Nanobody mutations against a VOC family protein

The target is a VOC family protein from Anaerolineae bacterium, and the binder is a nanobody (VHH).

Target sequence: MALNMRIHRTNTILYCRNWSDTVAFYQHYFDFTVTYETDWFVEFRLSHDTYLSIANASHTTIESVEGQGITLSWQVADVHEARTQLQQEGLEVSKLQKKWGALLFYLHDPEGHRIELWQPLSA

Starting nanobody, with residues in both chains numbered sequentially from the first one shown: EVQLVESGGGQVETGGSLRLSCQASGSYSDILFFAWFRQRPGKEREFVATIRLSDGYATYGSSVKGRFTISRDNAKSTVYLQMNSLKPEDTAVYYCYAFTKTSRSWGQGTQVTVSS

The predicted pose of the binder on its target:
Amino acid sequence: MALNMRIHRTNTILYCRNWSDTVAFYQHYFDFTVTYETDWFVEFRLSHDTYLSIANASHTTIESVEGQGITLSWQVADVHEARTQLQQEGLEVSKLQKKWGALLFYLHDPEGHRIELWQPLSA
Amino acid sequence: EVQLVESGGGQVETGGSLRLSCQASGSYSDILFFAWFRQRPGKEREFVATIRLSDGYATYGSSVKGRFTISRDNAKSTVYLQMNSLKPEDTAVYYCYAFTKTSRSWGQGTQVTVSS
Repeated sequence: MALNMRIHRTNTILYCRNWSDTVAFYQHYFDFTVTYETDWFVEFRLSHDTYLSIANASHTTIESVEGQGITLSWQVADVHEARTQLQQEGLEVSKLQKKWGALLFYLHDPEGHRIELWQPLSA
Repeated sequence: EVQLVESGGGQVETGGSLRLSCQASGSYSDILFFAWFRQRPGKEREFVATIRLSDGYATYGSSVKGRFTISRDNAKSTVYLQMNSLKPEDTAVYYCYAFTKTSRSWGQGTQVTVSS
């Protein structure tokens, strides 16, 4: 019998040197619901069973790698609207691109993690 | 370059109110958003609130939501934090913060002390 290891909930924990800046960024631009917070750790709810947490690396044994090697790939309802709104609020965002059957663009958080916002291409 | 100066801190009893001000000078137009942070005794700086300058849209940390209100007056280059229903655990140095495309600016901080 296979092991019973169904994943019911996910949490991605980002270890940040620029913790205050990164928390402010996600609070301001994304307004996620905060589900747990301390003076060095904030957990955000992205959707029903998915979470993102920002940890102050100075309080852990895990160092920041300045966002290298990770893309946070998040599906949104309207990539055009999202890109326009973020650009109007002064963020540097990439041009729209068509890749892998999706319309998408990129931005970076203050720690350097790349964020991909995408939607399926219309048939 | 943006310089930030907080004011309005002081001592108040539990349940009382205070209003903090943050005056910005320099390149105000470079600022994407303002925030307030606080540092409680023996703790790191923690997020309190943000505000978008264009329309006043605000977000809050869970411990202050419903009690604190961030606002701005763009004509005066000023951001405010109205603090109501204050508790002893709100005792902290409160810092104004400005986020720009190229830099981050912090004020000097203003002390808020809430007595039992």

Everything below, structures and outcomes alike, was computed by a model; no binding was measured in the laboratory.

The first mutant carried R52Y in CDR2, and it was expected to be a weaker binder than the starting design. Arg52 of the binder lay against His28 and Glu89, both on target helices, and formed a salt bridge with Glu89. The model could not place Tyr52 with confidence. Tyrosine is uncharged, so the likely cost was the charge pairing with Glu89. The starting design remained the incumbent.

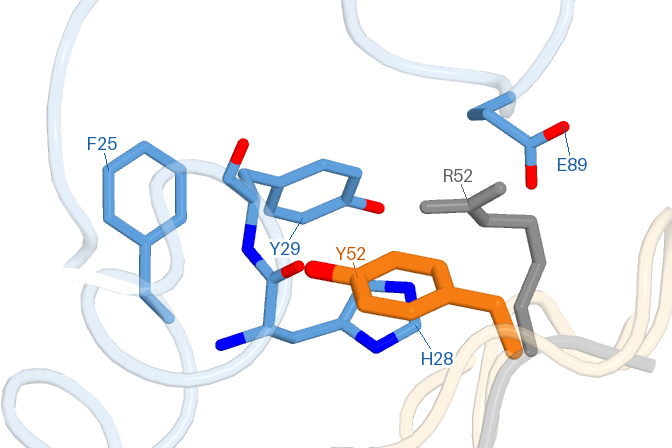
R52Y laid onto the earlier design's pose, with the old side chain in gray, the new one in orange and target residues Phe25, His28, Tyr29 and Glu89 in blue. These views use one predicted model apiece and draw its polar contacts as dashes; the text counts only contacts that most of the models share.

T50H, also in CDR2, came out behind the incumbent in the prediction. The binder's Thr50 was a small residue resting on the target's His28. Its replacement, His50, had no position the model could trust, so that contact could no longer be counted on. The bulkier ring may simply have suited this spot less well than threonine did. Thr50 was kept.

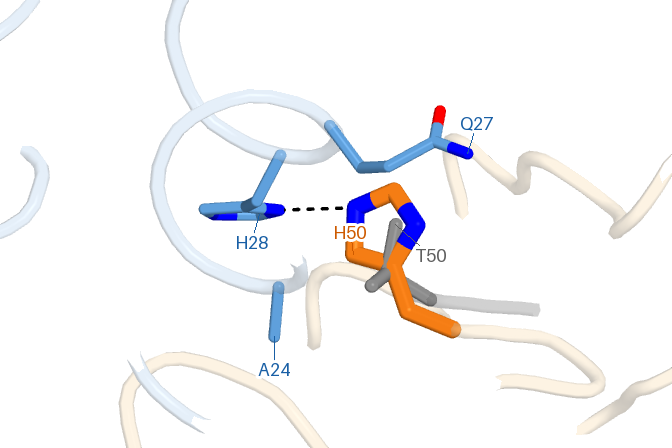
Close-up of T50H, with target residues Ala24, Gln27 and His28.

The next mutant had L32P in CDR1, and by the model it was less likely to bind than the incumbent. Leu32 of the binder sat against Gly90, in a loop of the target. Pro32 was not placed reliably there. Proline is smaller and more rigid than leucine, which probably made it a poor substitute in this contact. The incumbent still had Leu32.

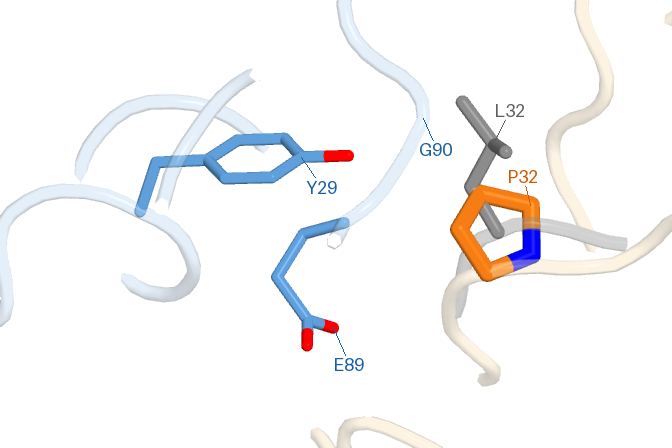
L32P laid onto the earlier design's pose, with target residues Tyr29, Glu89 and Gly90.

With T59R in CDR2, predicted affinity increased by a large margin. Thr59 of the binder had touched Gln27 and Asp31 of the target. Arg59 formed a salt bridge with Asp31, and its side chain also hydrogen-bonded to the backbone of Gln27, Phe30 and Phe32. Elsewhere, the binder's Thr50 gained a hydrogen bond to His28 and its Tyr97 came to rest on Ala24, while Tyr57 no longer lay against Asp31. A positive charge facing an acidic residue is the most likely source of the gain. T59R was carried forward in the new incumbent.

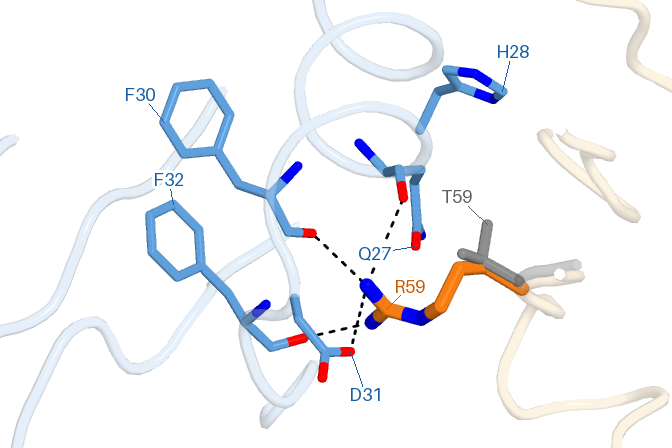
Close-up of T59R, with target residues Gln27, His28, Phe30, Asp31 and Phe32.

R52N returned to position 52, and this mutant was expected to be a weaker binder than the incumbent. Asn52 still lay against the target's His28 and made a hydrogen bond to Glu89, but the binder's neighboring Ser54 lost its own hydrogen bond to Glu89. Asparagine is polar but uncharged. As with tyrosine, the missing positive charge beside Glu89 is a reasonable explanation. Arg52 stayed.

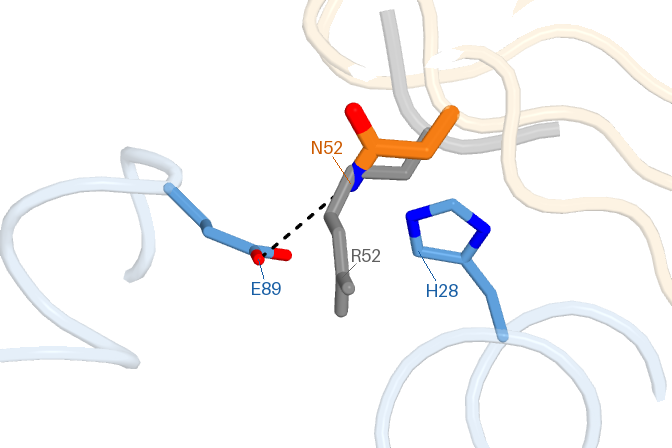
Close-up of R52N, with target residues His28 and Glu89.

L32I came out far behind the incumbent in the prediction. Leucine and isoleucine are equally greasy and nearly the same size, yet the model found no dependable position for Ile32, whereas the binder's Leu32 had rested on the target's Gly90. Since the two differ mainly in where the side chain branches, shape probably mattered here more than hydrophobic character. The incumbent kept Leu32.

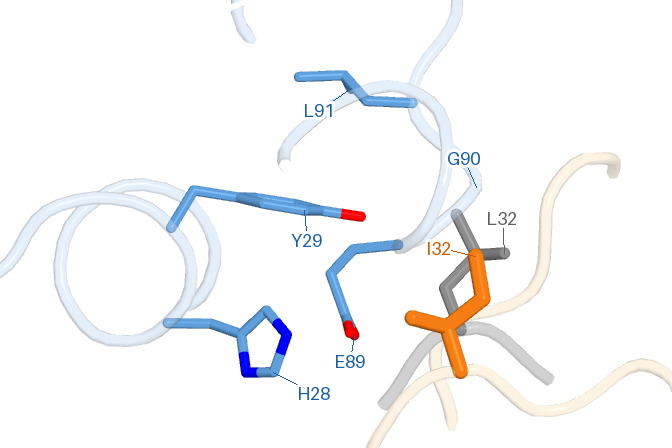
Close-up of L32I, with target residues His28, Tyr29, Glu89, Gly90 and Leu91.

I51V, in CDR2, left predicted affinity about the same. Ile51 of the binder only just reached the target's His28, and Val51 did likewise. The mutation trimmed a little hydrophobic bulk from a residue with hardly any part in the interface, which fits the lack of a clear effect. With nothing gained, the incumbent was left unchanged.

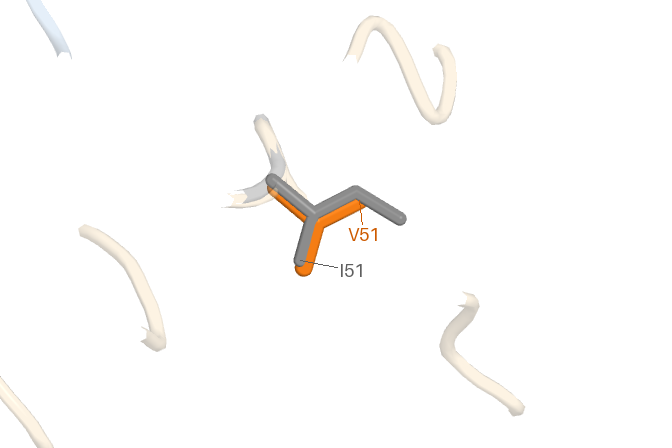
Close-up of I51V; no target residue is close enough to be drawn.

T50N was much less likely to bind than the incumbent, by the model. By this stage the binder's Thr50 both rested on the target's His28 and hydrogen-bonded to it. Asn50 could not be positioned with confidence, leaving neither contact secure. Asparagine is also polar and able to hydrogen-bond, so polarity alone was apparently not enough at this position. Thr50 remained in the incumbent.

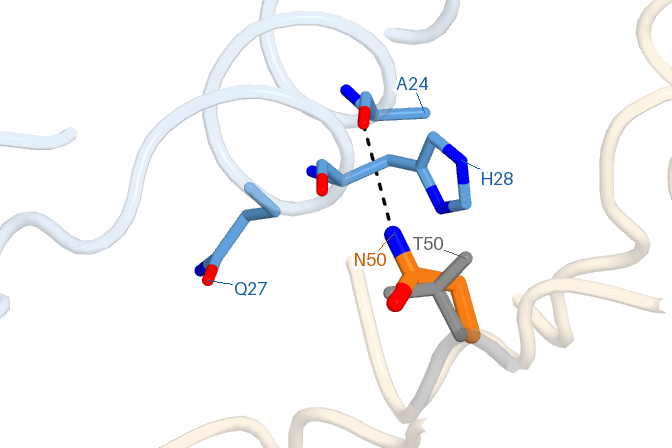
Close-up of T50N, with target residues Ala24, Gln27 and His28.

With T50L at the same position, predicted affinity decreased, again by a large margin. Leu50 had no reliable placement beside the target's His28. Its side chain is larger than threonine's and cannot form a hydrogen bond, so it could not have replaced the one that the binder's Thr50 made. The incumbent carried on with Thr50.

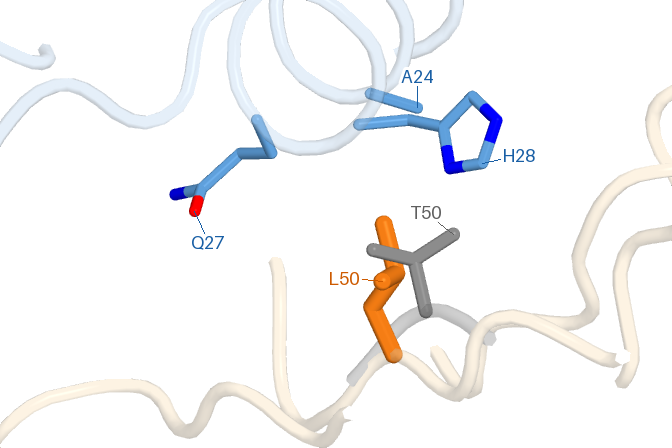
Close-up of T50L, with target residues Ala24, Gln27 and His28.

T100L, in CDR3, came out ahead of the incumbent in the prediction. Neither Thr100 nor Leu100 of the binder kept a steady contact with the target, and no other contact was seen to change. Leucine is more hydrophobic than threonine, but nothing in the modelled interface shows how that would help. The gain therefore has no explanation here. T100L joined T59R in the new incumbent.

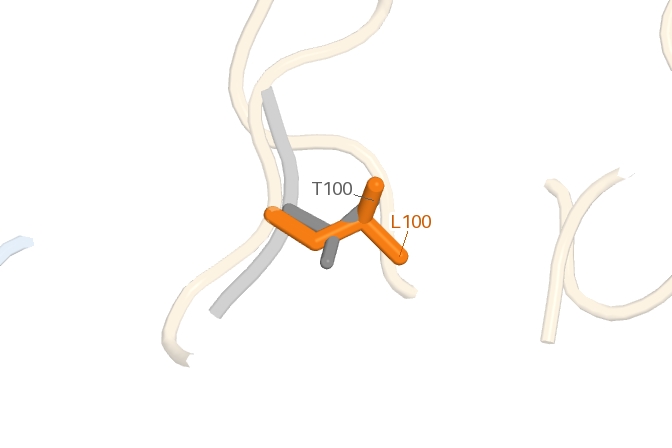
Close-up of T100L; no target residue is close enough to be drawn.

L53R, in CDR2, was expected to be a far weaker binder than the incumbent. This position, too, lacked a steady target contact, both as Leu53 and as Arg53. The one change noted was that the binder's Arg52 now lay against the target's His28, which would not by itself suggest a loss. The contacts leave the result unexplained, though swapping a greasy side chain for a charged one is a drastic change. Leu53 was retained.

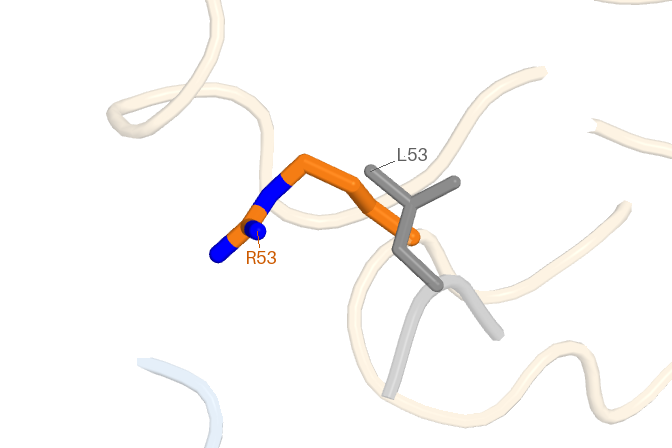
Close-up of L53R; no target residue is close enough to be drawn.

The D55N mutant, also altered in CDR2, was more likely to bind than the incumbent, by the model. Neither Asp55 nor Asn55 of the binder held a steady contact with the target. Around them, however, the binder's Arg52 gained a salt bridge with Glu89 and a side-chain hydrogen bond to the backbone of His28, and Arg59 gained a hydrogen bond to Gln27. Removing a negative charge from the loop may have left Arg52 freer to pair with the target's acid. D55N was carried forward with T59R and T100L.

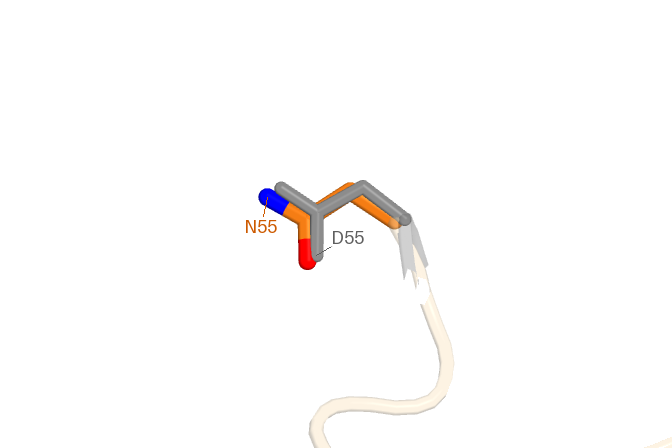
Close-up of D55N; no target residue is close enough to be drawn.

R59G put glycine where the incumbent had arginine, and predicted affinity decreased greatly. Arg59 of the binder had held a salt bridge with Asp31 and hydrogen bonds to Gln27 and to the backbone of Gln27 and Phe32. Gly59, having no side chain to offer, kept no steady contact with the target. The binder's Phe99 also moved off the target's Phe25. The loss agrees with the earlier gain from T59R and suggests that the arginine side chain was doing real work in the model. Arg59 was kept.

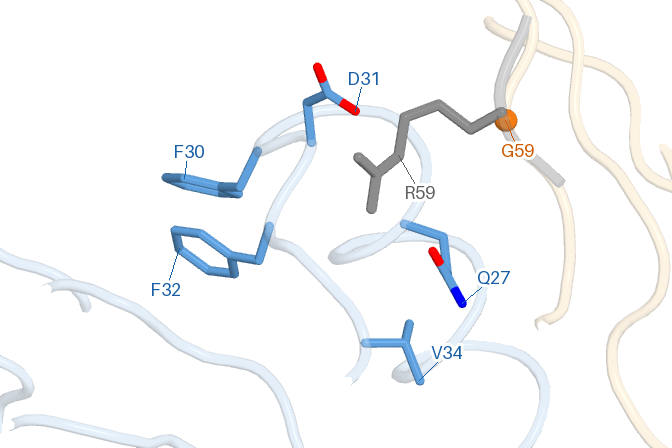
Close-up of R59G, with target residues Gln27, Phe30, Asp31, Phe32 and Val34.

L32F came out far behind the incumbent in the prediction, even though Phe32 touched more of the target than Leu32 had, lying against Glu89 as well as Gly90. Other parts of the binder shifted: Thr50 lost its hydrogen bond to His28, and Phe99 left Phe25 and Pro110 for Tyr29 and Leu91, while Arg59 gained a hydrogen bond to the backbone of Phe30. The larger aromatic ring probably disturbed its surroundings more than its own contacts repaid. Leu32 stayed in place.

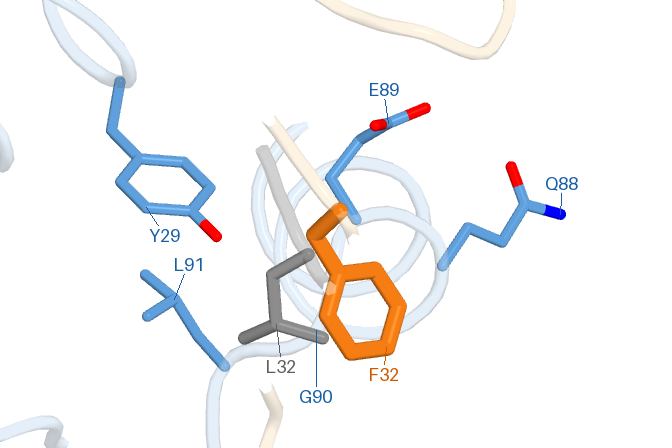
Close-up of L32F, with target residues Tyr29, Gln88, Glu89, Gly90 and Leu91.

R59I was expected to be a far weaker binder than the incumbent. Ile59 did touch the target, resting on His28 and Asp31, but the salt bridge and hydrogen bonds of Arg59 were gone. The backbone of the binder's Ser62 also lost its hydrogen bond to Glu37, on a target strand. A greasy side chain cannot answer the charge of Asp31, which probably explains much of the drop. The incumbent retained Arg59.

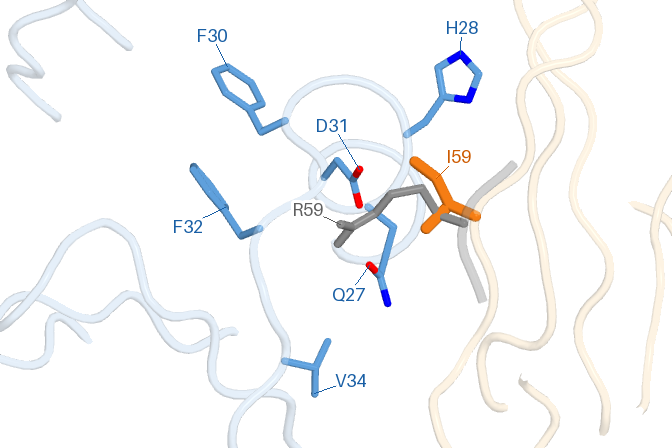
Close-up of R59I, with target residues Gln27, His28, Phe30, Asp31, Phe32 and Val34.

S54R, in CDR2, was level with the incumbent in the prediction. Ser54 of the binder had hydrogen-bonded to the target's Glu89; Arg54 came only marginally close to Gln88 and Glu89. Its positive charge near Glu89 may have made up for the lost hydrogen bond. Ser54 was kept, as the mutation brought no clear advantage.

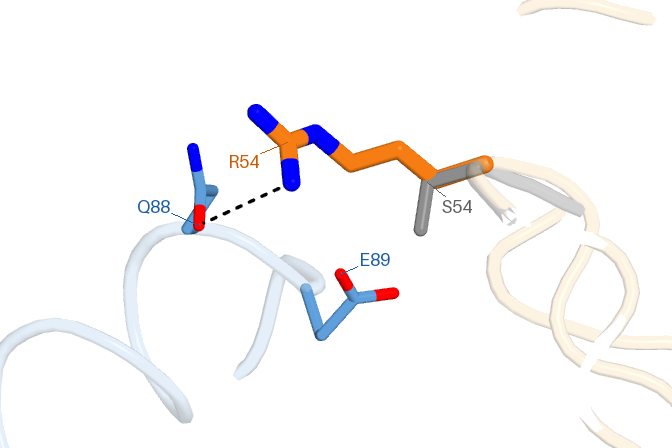
Close-up of S54R, with target residues Gln88 and Glu89.

R52G was less likely to bind than the incumbent, by the model. Arg52 had paired with Glu89, rested on it and on His28, and hydrogen-bonded to the backbone of His28. Gly52 hardly reached His28. The binder's Asn55 picked up a hydrogen bond to Glu89, but Ser54 lost its own, and Arg59 lost the one to Gln27. Without a side chain, glycine could supply neither charge nor reach, so Arg52 stayed.

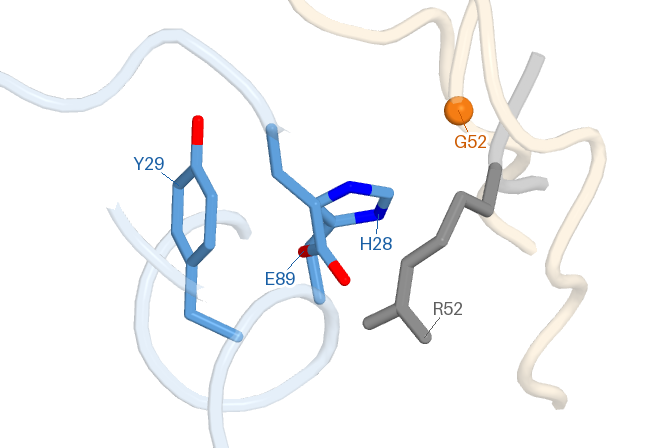
Close-up of R52G, with target residues His28, Tyr29 and Glu89.

The best design overall was the incumbent carrying T59R + T100L + D55N, predicted to bind far better than the starting nanobody: EVQLVESGGGQVETGGSLRLSCQASGSYSDILFFAWFRQRPGKEREFVATIRLSNGYARYGSSVKGRFTISRDNAKSTVYLQMNSLKPEDTAVYYCYAFLKTSRSWGQGTQVTVSS

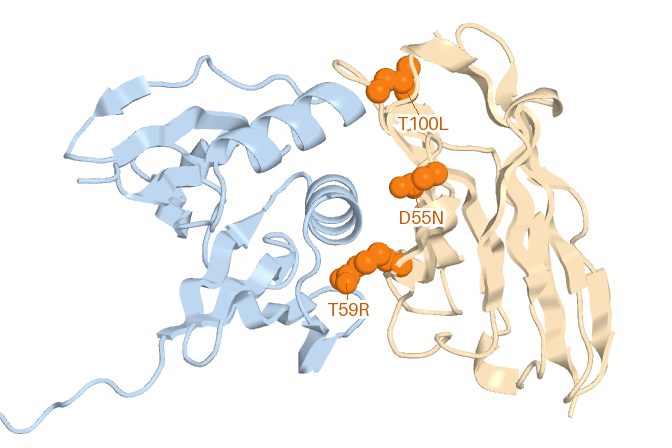
The whole final complex, with the target in pale blue, the binder in pale orange and the side chains that differ from the start as orange spheres.

What the predictions favor for this target is, above all, positive charge opposite its acidic residues. Binder position 59 wants arginine, facing Asp31 and the nearby backbone; threonine, glycine and isoleucine all ranked far lower there. Position 52 also wants arginine, next to Glu89 and His28, and neither a polar, an aromatic nor an absent side chain replaced it.

Two other positions call for a close fit. Position 50 favors threonine against His28, with histidine, asparagine and leucine all predicted to be worse. Position 32 favors leucine against Gly90, and proline, isoleucine and phenylalanine all fell behind, so greasiness alone is not enough. Extra contacts are no guarantee either, as L32F showed.

Some positions matter without touching the target steadily. Leucine at 100 and asparagine at 55 were each favored, and arginine at 53 is best avoided, though the reasons remain uncertain. Positions 51 and 54 tolerated the single change tried at each.

The rest of the modelled interface was never varied. It includes the binder's Phe33 and Phe37 against the helix bearing Ala24, and Tyr97 and Arg104 at Asp21. Their contacts look sensible, but how much each contributes is still an open question.